A nanobody against a barstar domain protein

A glutamate projects from a beta strand at the heart of this binding site, on a barstar (barnase inhibitor) domain-containing protein from an Elusimicrobiota bacterium. The same strand carries an aspartate, while the surrounding helices supply a hydrophobic patch and further charged side chains. The binder is a nanobody (VHH) of 114 residues. Every verdict on binding here is computed by scoring the interface of a predicted structure, and nothing is measured.

Target sequence: MIFIMNDNFLATPLPPDIADMTVFEAAAISASARRAGFAVFELDGAGMKAKPALMEHIARSLAFPGDFGENWDALIDYLGDMANFHKNNKILILIGAAAEIAGSDPALYSELRNVCGLACNNAREWSKGAVILKFIFIS

Starting nanobody: QVQLVESGGGLVQAGGSLRLSCAASGSLSKYALAGWYRQAPGKQRELVAAIYSGGTTYYADSVKGRFTLSRDNAKNTVYLQMNSLKPEDTAVYYCNVQGALEYWGQGTQVTVSS

Structure prediction before any mutation:
């Protein structure tokens, strides 16, 4: 056992859906997630400091299907459907250098966090609790 | 897929320096995070230093101020400059990159004699 939070956070589709942690804490959780069969995705917040760049970085890094509309409603839907895209019911998304987003555009950062939460709720509800979708923002 | 090849390890006296290189066979721009881990005999592998593609770096407390990590995306290479080496830095050092997939190098031995 490495972290108590790791056992709770990753083990359930229920909230909390989002955690904030250091890269060292995230490295341990990421390793545990991969051992538990999670698809784990690393993103770089430095590439997400404006809305168009954010949409492009996320779509590319998470391998979204090619008809992604690059708007918030589409992002909620695509993030909520990650388990189908990747044929894996356990998804962990790490947003590194998240302070770069918050420092550049606090409103964009707040909206991104809201979108992530809505996506996790959708993934949980659409799958009747079978999908675990989690986000870690790394500072 | 990418292959990672570490180089620059070896035997050095305490207080000395080494520079580790990790050359990738393909573009590092696909991987948001690159870093170095180390594993000493009988211990778990631990993260030593990490760098995001945008340049943000992180260091374990045990190496902060002595090690410097850099990333050259044009050369597809990650470097770890290790100064003021101590016997407790003795380990196999592994290069790692992470994005949608994770890859590891084969490891390079660093041995610091007292």

Numbering is sequential along each chain and follows no antibody scheme. At the start, all three of the nanobody's binding loops, CDR1, CDR2 and CDR3, meet the target strand between F41 and D44, and its framework residues L47 and A60 rest against target F24. Each step makes one substitution in the running best, which is initially the starting design.

What happens with K30S, which trades a long, positive side chain in CDR1 for a short, neutral one? The variant scores about level with the running best and is not carried forward. Neither lysine nor serine keeps a steady contact with the target, so the charge here seems to matter little.

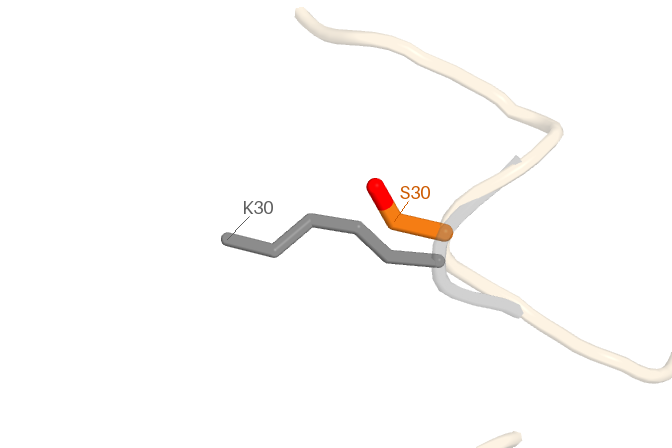
Binder substitution K30S, with no target residue near enough to draw; close-ups show the old side chain in gray, the new one in orange and target residues in blue. Dashes in these pictures mark polar contacts in a single prediction; some don't hold up in repeat predictions, and the text doesn't count them.

How does Y58D in CDR2 fare? It is predicted to destabilize the complex severely, so tyrosine stays. Binder Y58 lies against target V23, F24 and S139, whereas the aspartate variant cannot be placed reliably on the target. A likely reason is that a small carboxylate cannot cover valine and phenylalanine as a broad ring does, and is costly to remove from water.

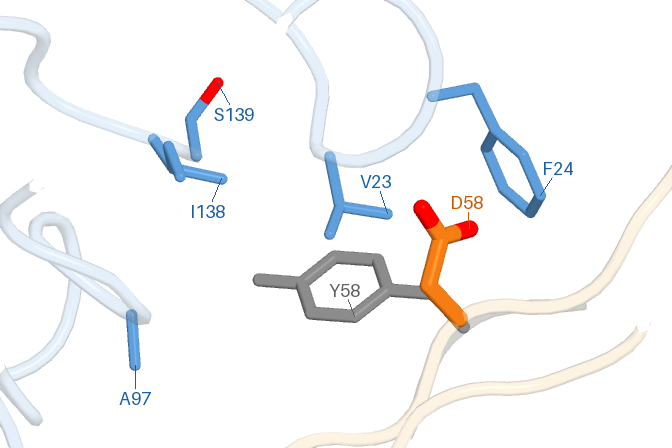
Y58D laid onto the earlier design's pose, with target V23, F24 and S139.

What is the effect of A32S, which adds a hydroxyl in CDR1? The result is a far poorer predicted binder, and alanine is kept. Binder A32 nestles against E42, L43 and D44 of the target strand, but with serine no dependable binding arrangement emerges. The spot may be too snug for more than a methyl group, and a hydroxyl there may lack a hydrogen-bond partner.

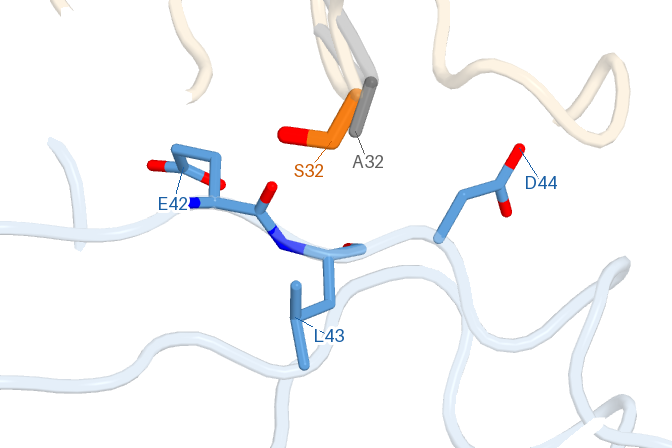
A32S overlaid on the earlier pose, beside target E42, L43 and D44.

What follows from exchanging one CDR2 ring for another with Y52H? The design scores far below the running best and is set aside. Binder Y52 rests against target D44 and G96, and with histidine the nanobody's position becomes uncertain. Histidine is smaller and more polar, so it probably cannot fill the same surface.

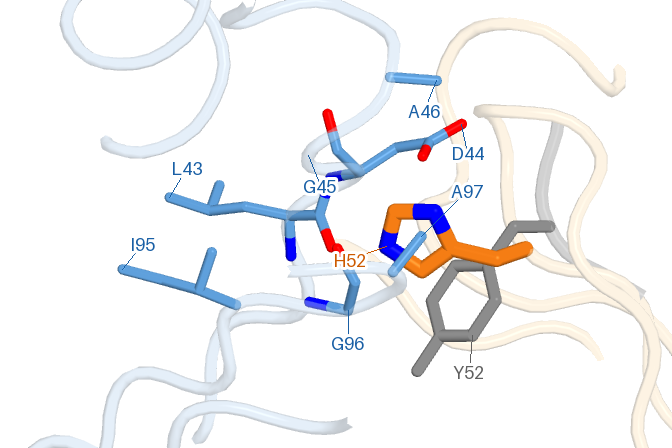
Y52H on the earlier pose, among target residues including D44, G96 and A97.

How does a long, nonpolar side chain do in CDR1, as in A32M? Strong destabilization is predicted, and the running best is unchanged. Alanine's close fit against target E42, L43 and D44 gives way to a complex with no well-defined geometry. Since polar serine and nonpolar methionine both do badly, limited room is the simplest inference.

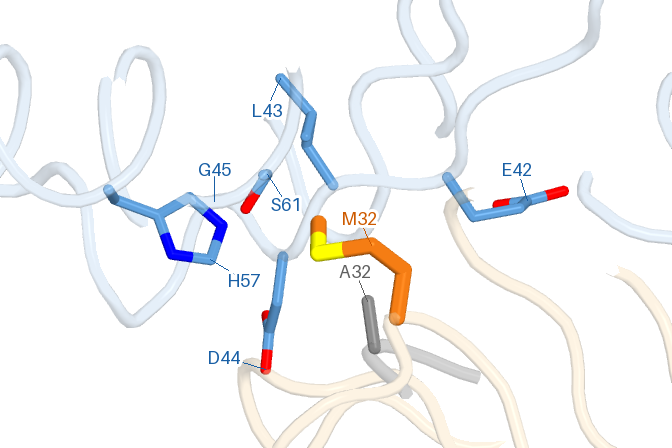
A32M set onto the earlier pose, with target E42, L43, D44, H57 and S61.

What does shortening an acidic CDR3 side chain through E102D do? Predicted binding is essentially unchanged, and the running best retains its glutamate. Both residues lie against target R34 and form a salt bridge with it. The long, flexible arginine can presumably reach a carboxylate at either distance.

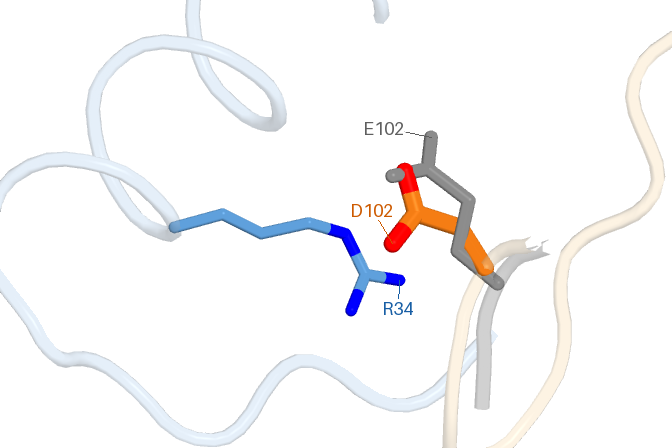
E102D next to target R34.

What comes of L101A, which trims the neighboring CDR3 residue? This variant is a better predicted binder and becomes the running best. Neither leucine nor alanine has a lasting contact with the target, so the contacts do not explain the gain. An effect on the shape of the loop is possible, but that is conjecture.

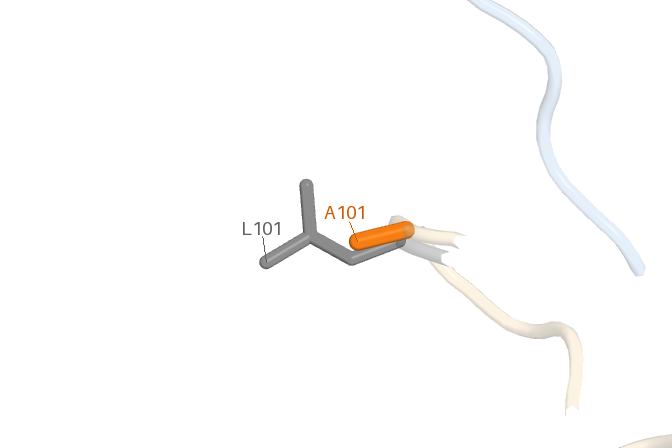
L101A, with no target residue close enough to be shown.

With A101 in place, how does Y58L in CDR2 compare? It scores far below the running best and is dropped. Tyrosine covers target V23, F24 and S139, but the leucine variant docks differently, with L58 only grazing target Y78. Hydrophobic character alone appears insufficient here, which suggests that the reach or flat face of tyrosine helps to set the binding orientation.

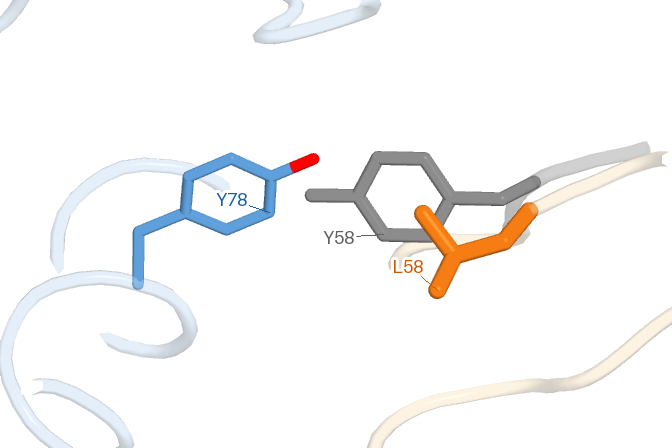
Y58L with the old binder laid onto the new pose, near target Y78.

What happens when T56R brings a positive charge into CDR2? The substitution is predicted to stabilize the complex, making L101A + T56R the running best. Threonine touches target A97 and hydrogen-bonds to target E100. Arginine keeps the A97 contact, lies along E100 and forms a salt bridge with it, while binder Y58 gains a hydrogen bond to the backbone of target S139. Pairing opposite charges plausibly drives the gain, perhaps helped by the new bond nearby.

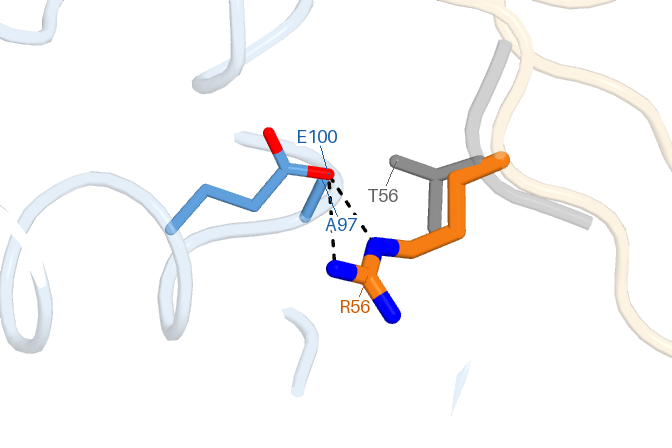
T56R with target A97 and E100.

How does Y58D behave now that R56 sits nearby? It again gives a much poorer predicted binder and is discarded. The substitution removes a tyrosine that both covers target V23, F24 and S139 and bonds to the S139 backbone, and the variant has no trustworthy placement. The added salt bridge apparently cannot make up for that loss.

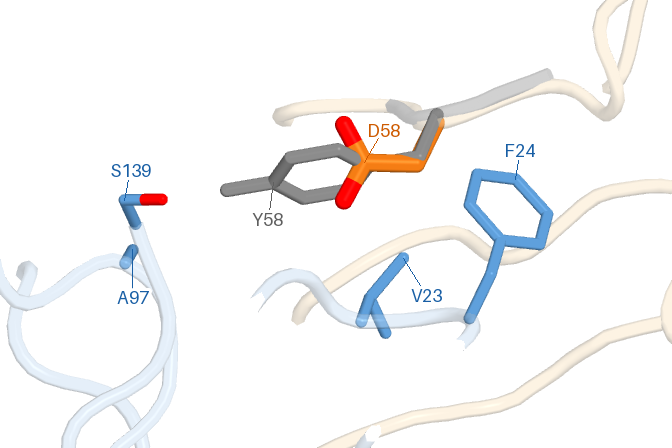
Y58D superimposed on the earlier pose, with target V23, F24, A97 and S139.

And what does Y52H do in this background? The complex is predicted to be greatly destabilized, so Y52 remains. In the running best, this tyrosine contacts target E42, D44 and G96 and also hydrogen-bonds to E42, the central glutamate. Histidine leaves the docking unresolved, perhaps because its shorter side chain cannot both span that surface and reach the carboxylate.

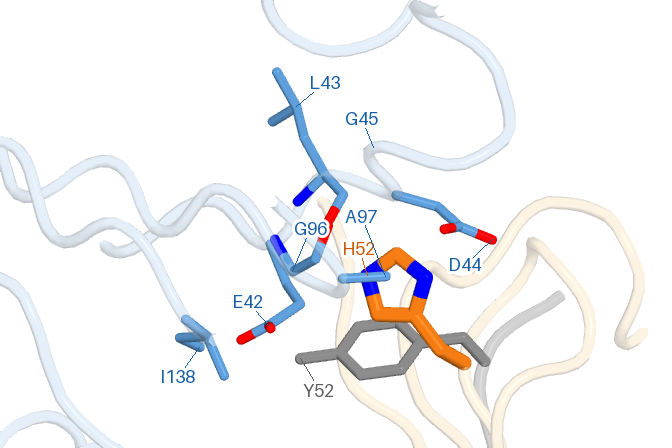
Y52H placed on the earlier pose, with target E42, D44 and G96 among the residues drawn.

What is the result of L33F, which puts an aromatic ring in CDR1? The variant falls far below the running best in score, and leucine is retained. Binder L33 leans against target E42, while the phenylalanine variant finds no clear seat on the target. A larger, more rigid side chain may crowd the space around the glutamate.

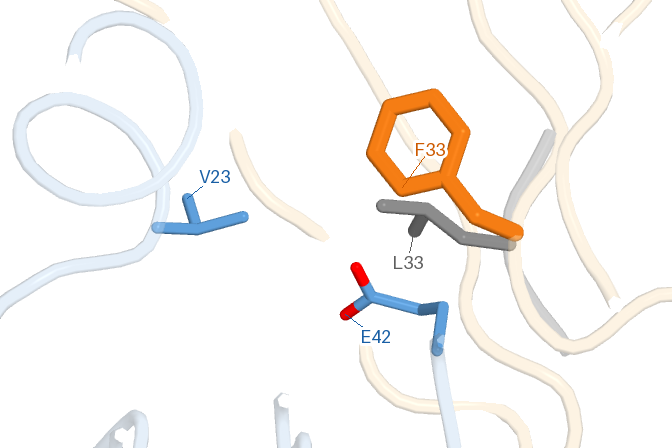
L33F laid over the earlier pose, near target V23 and E42.

How does Y58S, which offers a hydroxyl without a ring, perform in CDR2? It is a far poorer predicted binder and is not adopted. Tyrosine's contacts with target V23, F24 and S139 have no reliable counterpart in the serine model. Serine is probably too short to cover the hydrophobic patch or to deliver its hydroxyl to the S139 backbone.

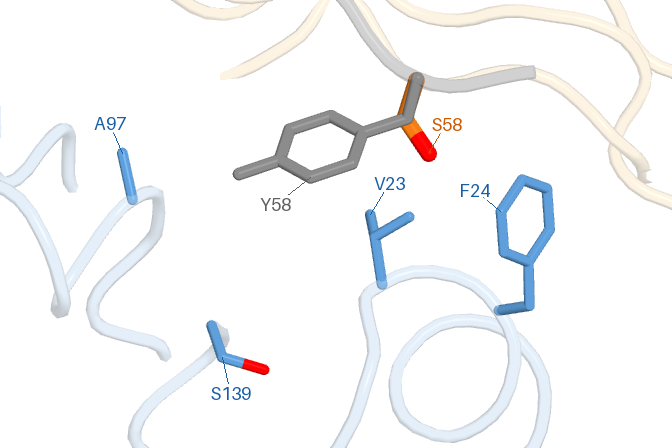
Y58S on the earlier pose, alongside target V23, F24, A97 and S139.

What about Y52R, which places a positive CDR2 side chain by the acidic strand? A large destabilization is predicted, leaving the running best as it is. Tyrosine hydrogen-bonds to target E42 and fits against E42, D44 and G96. Arginine could in principle pair with either acid, yet no convincing complex appears. Taken with the histidine result, this suggests that the site depends on tyrosine's particular shape, which a complementary charge cannot replace.

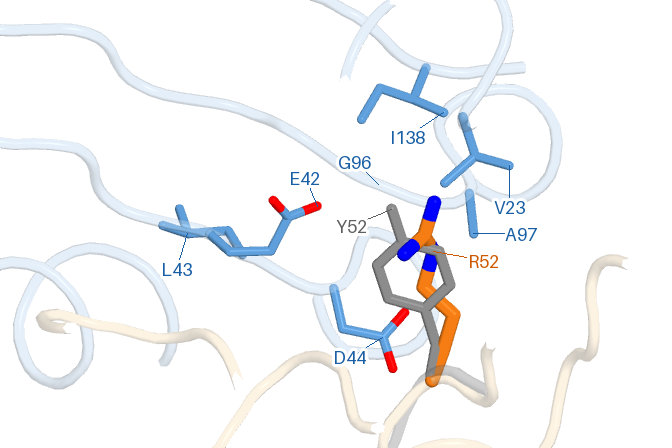
Y52R overlaid on the earlier pose, with target residues including E42, D44 and G96.

Where does Y58N, with a neutral amide in CDR2, rank? It scores far below the running best and is rejected. Tyrosine lies over target V23 and F24 and bonds to the S139 backbone, whereas asparagine leaves the binding mode in doubt. Aspartate, leucine, serine and asparagine differ widely in chemistry, so their shared lack of a large aromatic ring is the likeliest explanation.

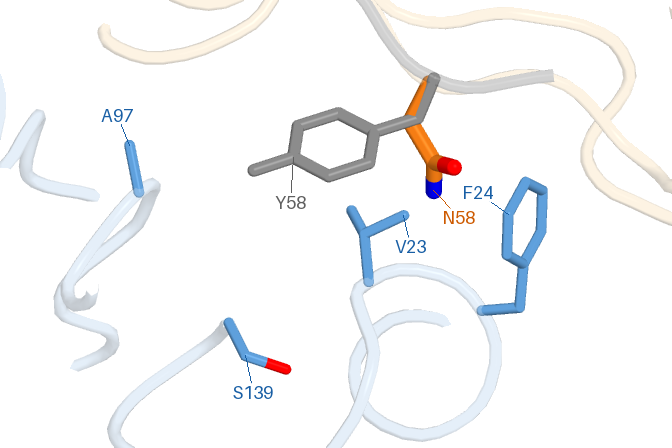
Y58N set onto the earlier pose, beside target V23, F24, A97 and S139.

What does A100P do to the complex by way of CDR3? It is predicted to destabilize it heavily, and alanine stays. Binder A100 touches target F41, but the proline variant cannot be positioned with any certainty. Proline restricts the backbone and lacks an amide hydrogen, so it may distort the segment where the adjacent binder G99 bonds to the target strand.

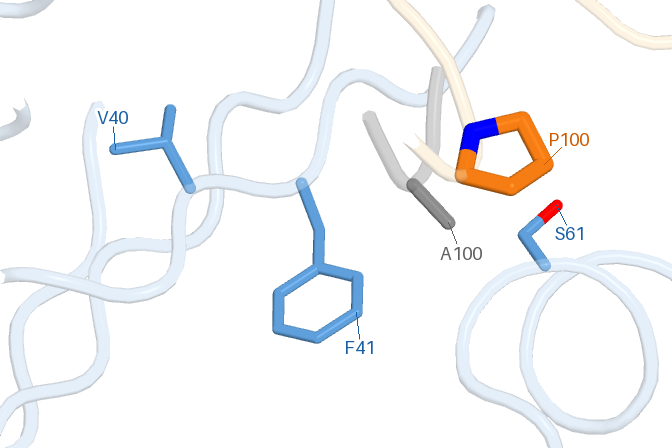
A100P superimposed on the earlier pose, with target V40, F41 and S61.

How does Q98S, a move to a shorter polar side chain in CDR3, turn out? It scores far above the running best and is carried forward with L101A + T56R. Glutamine merely rests against target E42, whereas serine forms a hydrogen bond to it. Binder Y52 loses its close packing against E42 but keeps its own hydrogen bond. The small hydroxyl probably gives the carboxylate a well-placed partner while easing crowding around it.

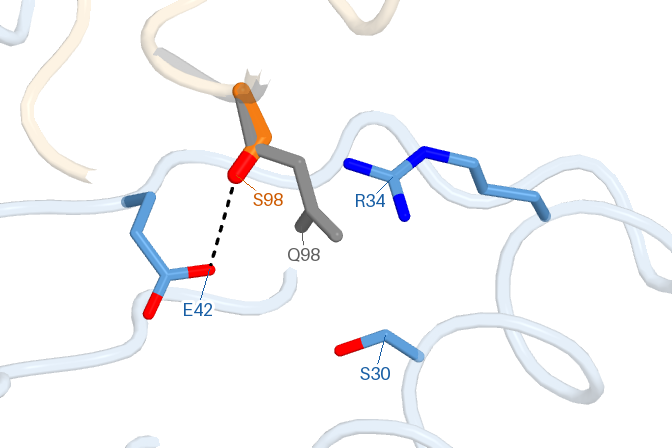
Q98S with target S30, R34 and E42.

What happens when G99E adds an acidic side chain at the next CDR3 position? The variant is a much poorer predicted binder, so glycine is kept. Binder G99 makes a backbone-to-backbone hydrogen bond with target E42, and with glutamate the prediction settles on no credible arrangement. A side chain may obstruct this close approach, and its charge may be repelled by E42, though this step cannot separate the two effects.

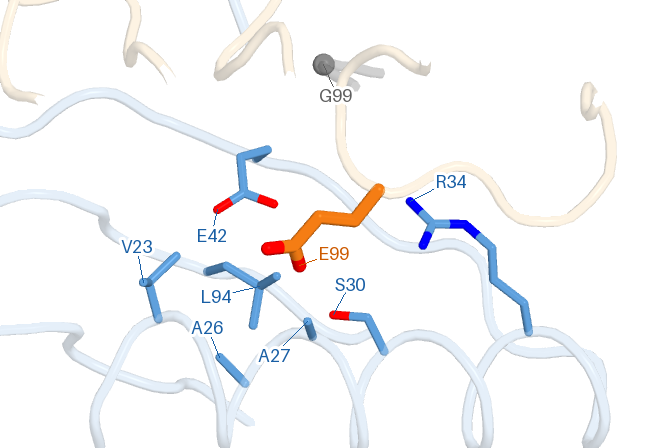
G99E laid onto the earlier pose, among target residues including A27, S30, R34 and E42.

The best design overall is T56R + Q98S + L101A. It is a far better predicted binder than the starting nanobody, and its interface is modelled with confidence.

Final nanobody: QVQLVESGGGLVQAGGSLRLSCAASGSLSKYALAGWYRQAPGKQRELVAAIYSGGRTYYADSVKGRFTLSRDNAKNTVYLQMNSLKPEDTAVYYCNVSGAAEYWGQGTQVTVSS

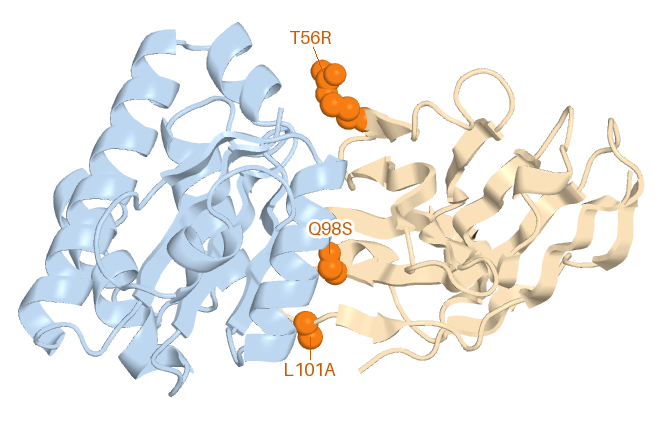
The whole final complex, with the target in pale blue, the binder in pale orange and the side chains changed by T56R + Q98S + L101A as orange spheres.

The predictions favor a binder that fits closely along the target strand from F41 to D44 and offers its acids neutral hydrogen-bond partners. Target E42 is served by a small hydroxyl at binder position 98, tyrosine at 52, leucine at 33 and the backbone of glycine at 99, with alanines at 32 and 100 lying against the same strand. Binder S53 and G54 hydrogen-bond to target D44, although no step tests them.

Beyond the strand, the predictions favor tyrosine at binder position 58 over target V23 and F24, on a helix also met by the untested framework residues Y37, L47 and A60. They favor arginine at binder 56 opposite target E100, and accept either acid at binder 102 opposite target R34. Alanine is preferred to leucine at binder 101 for reasons the contacts do not reveal, while lysine and serine do about equally well at 30. The substitutions to avoid, by these predictions, are those that replace binder Y52 or Y58, enlarge A32 or L33, put glutamate at 99 or introduce proline at 100.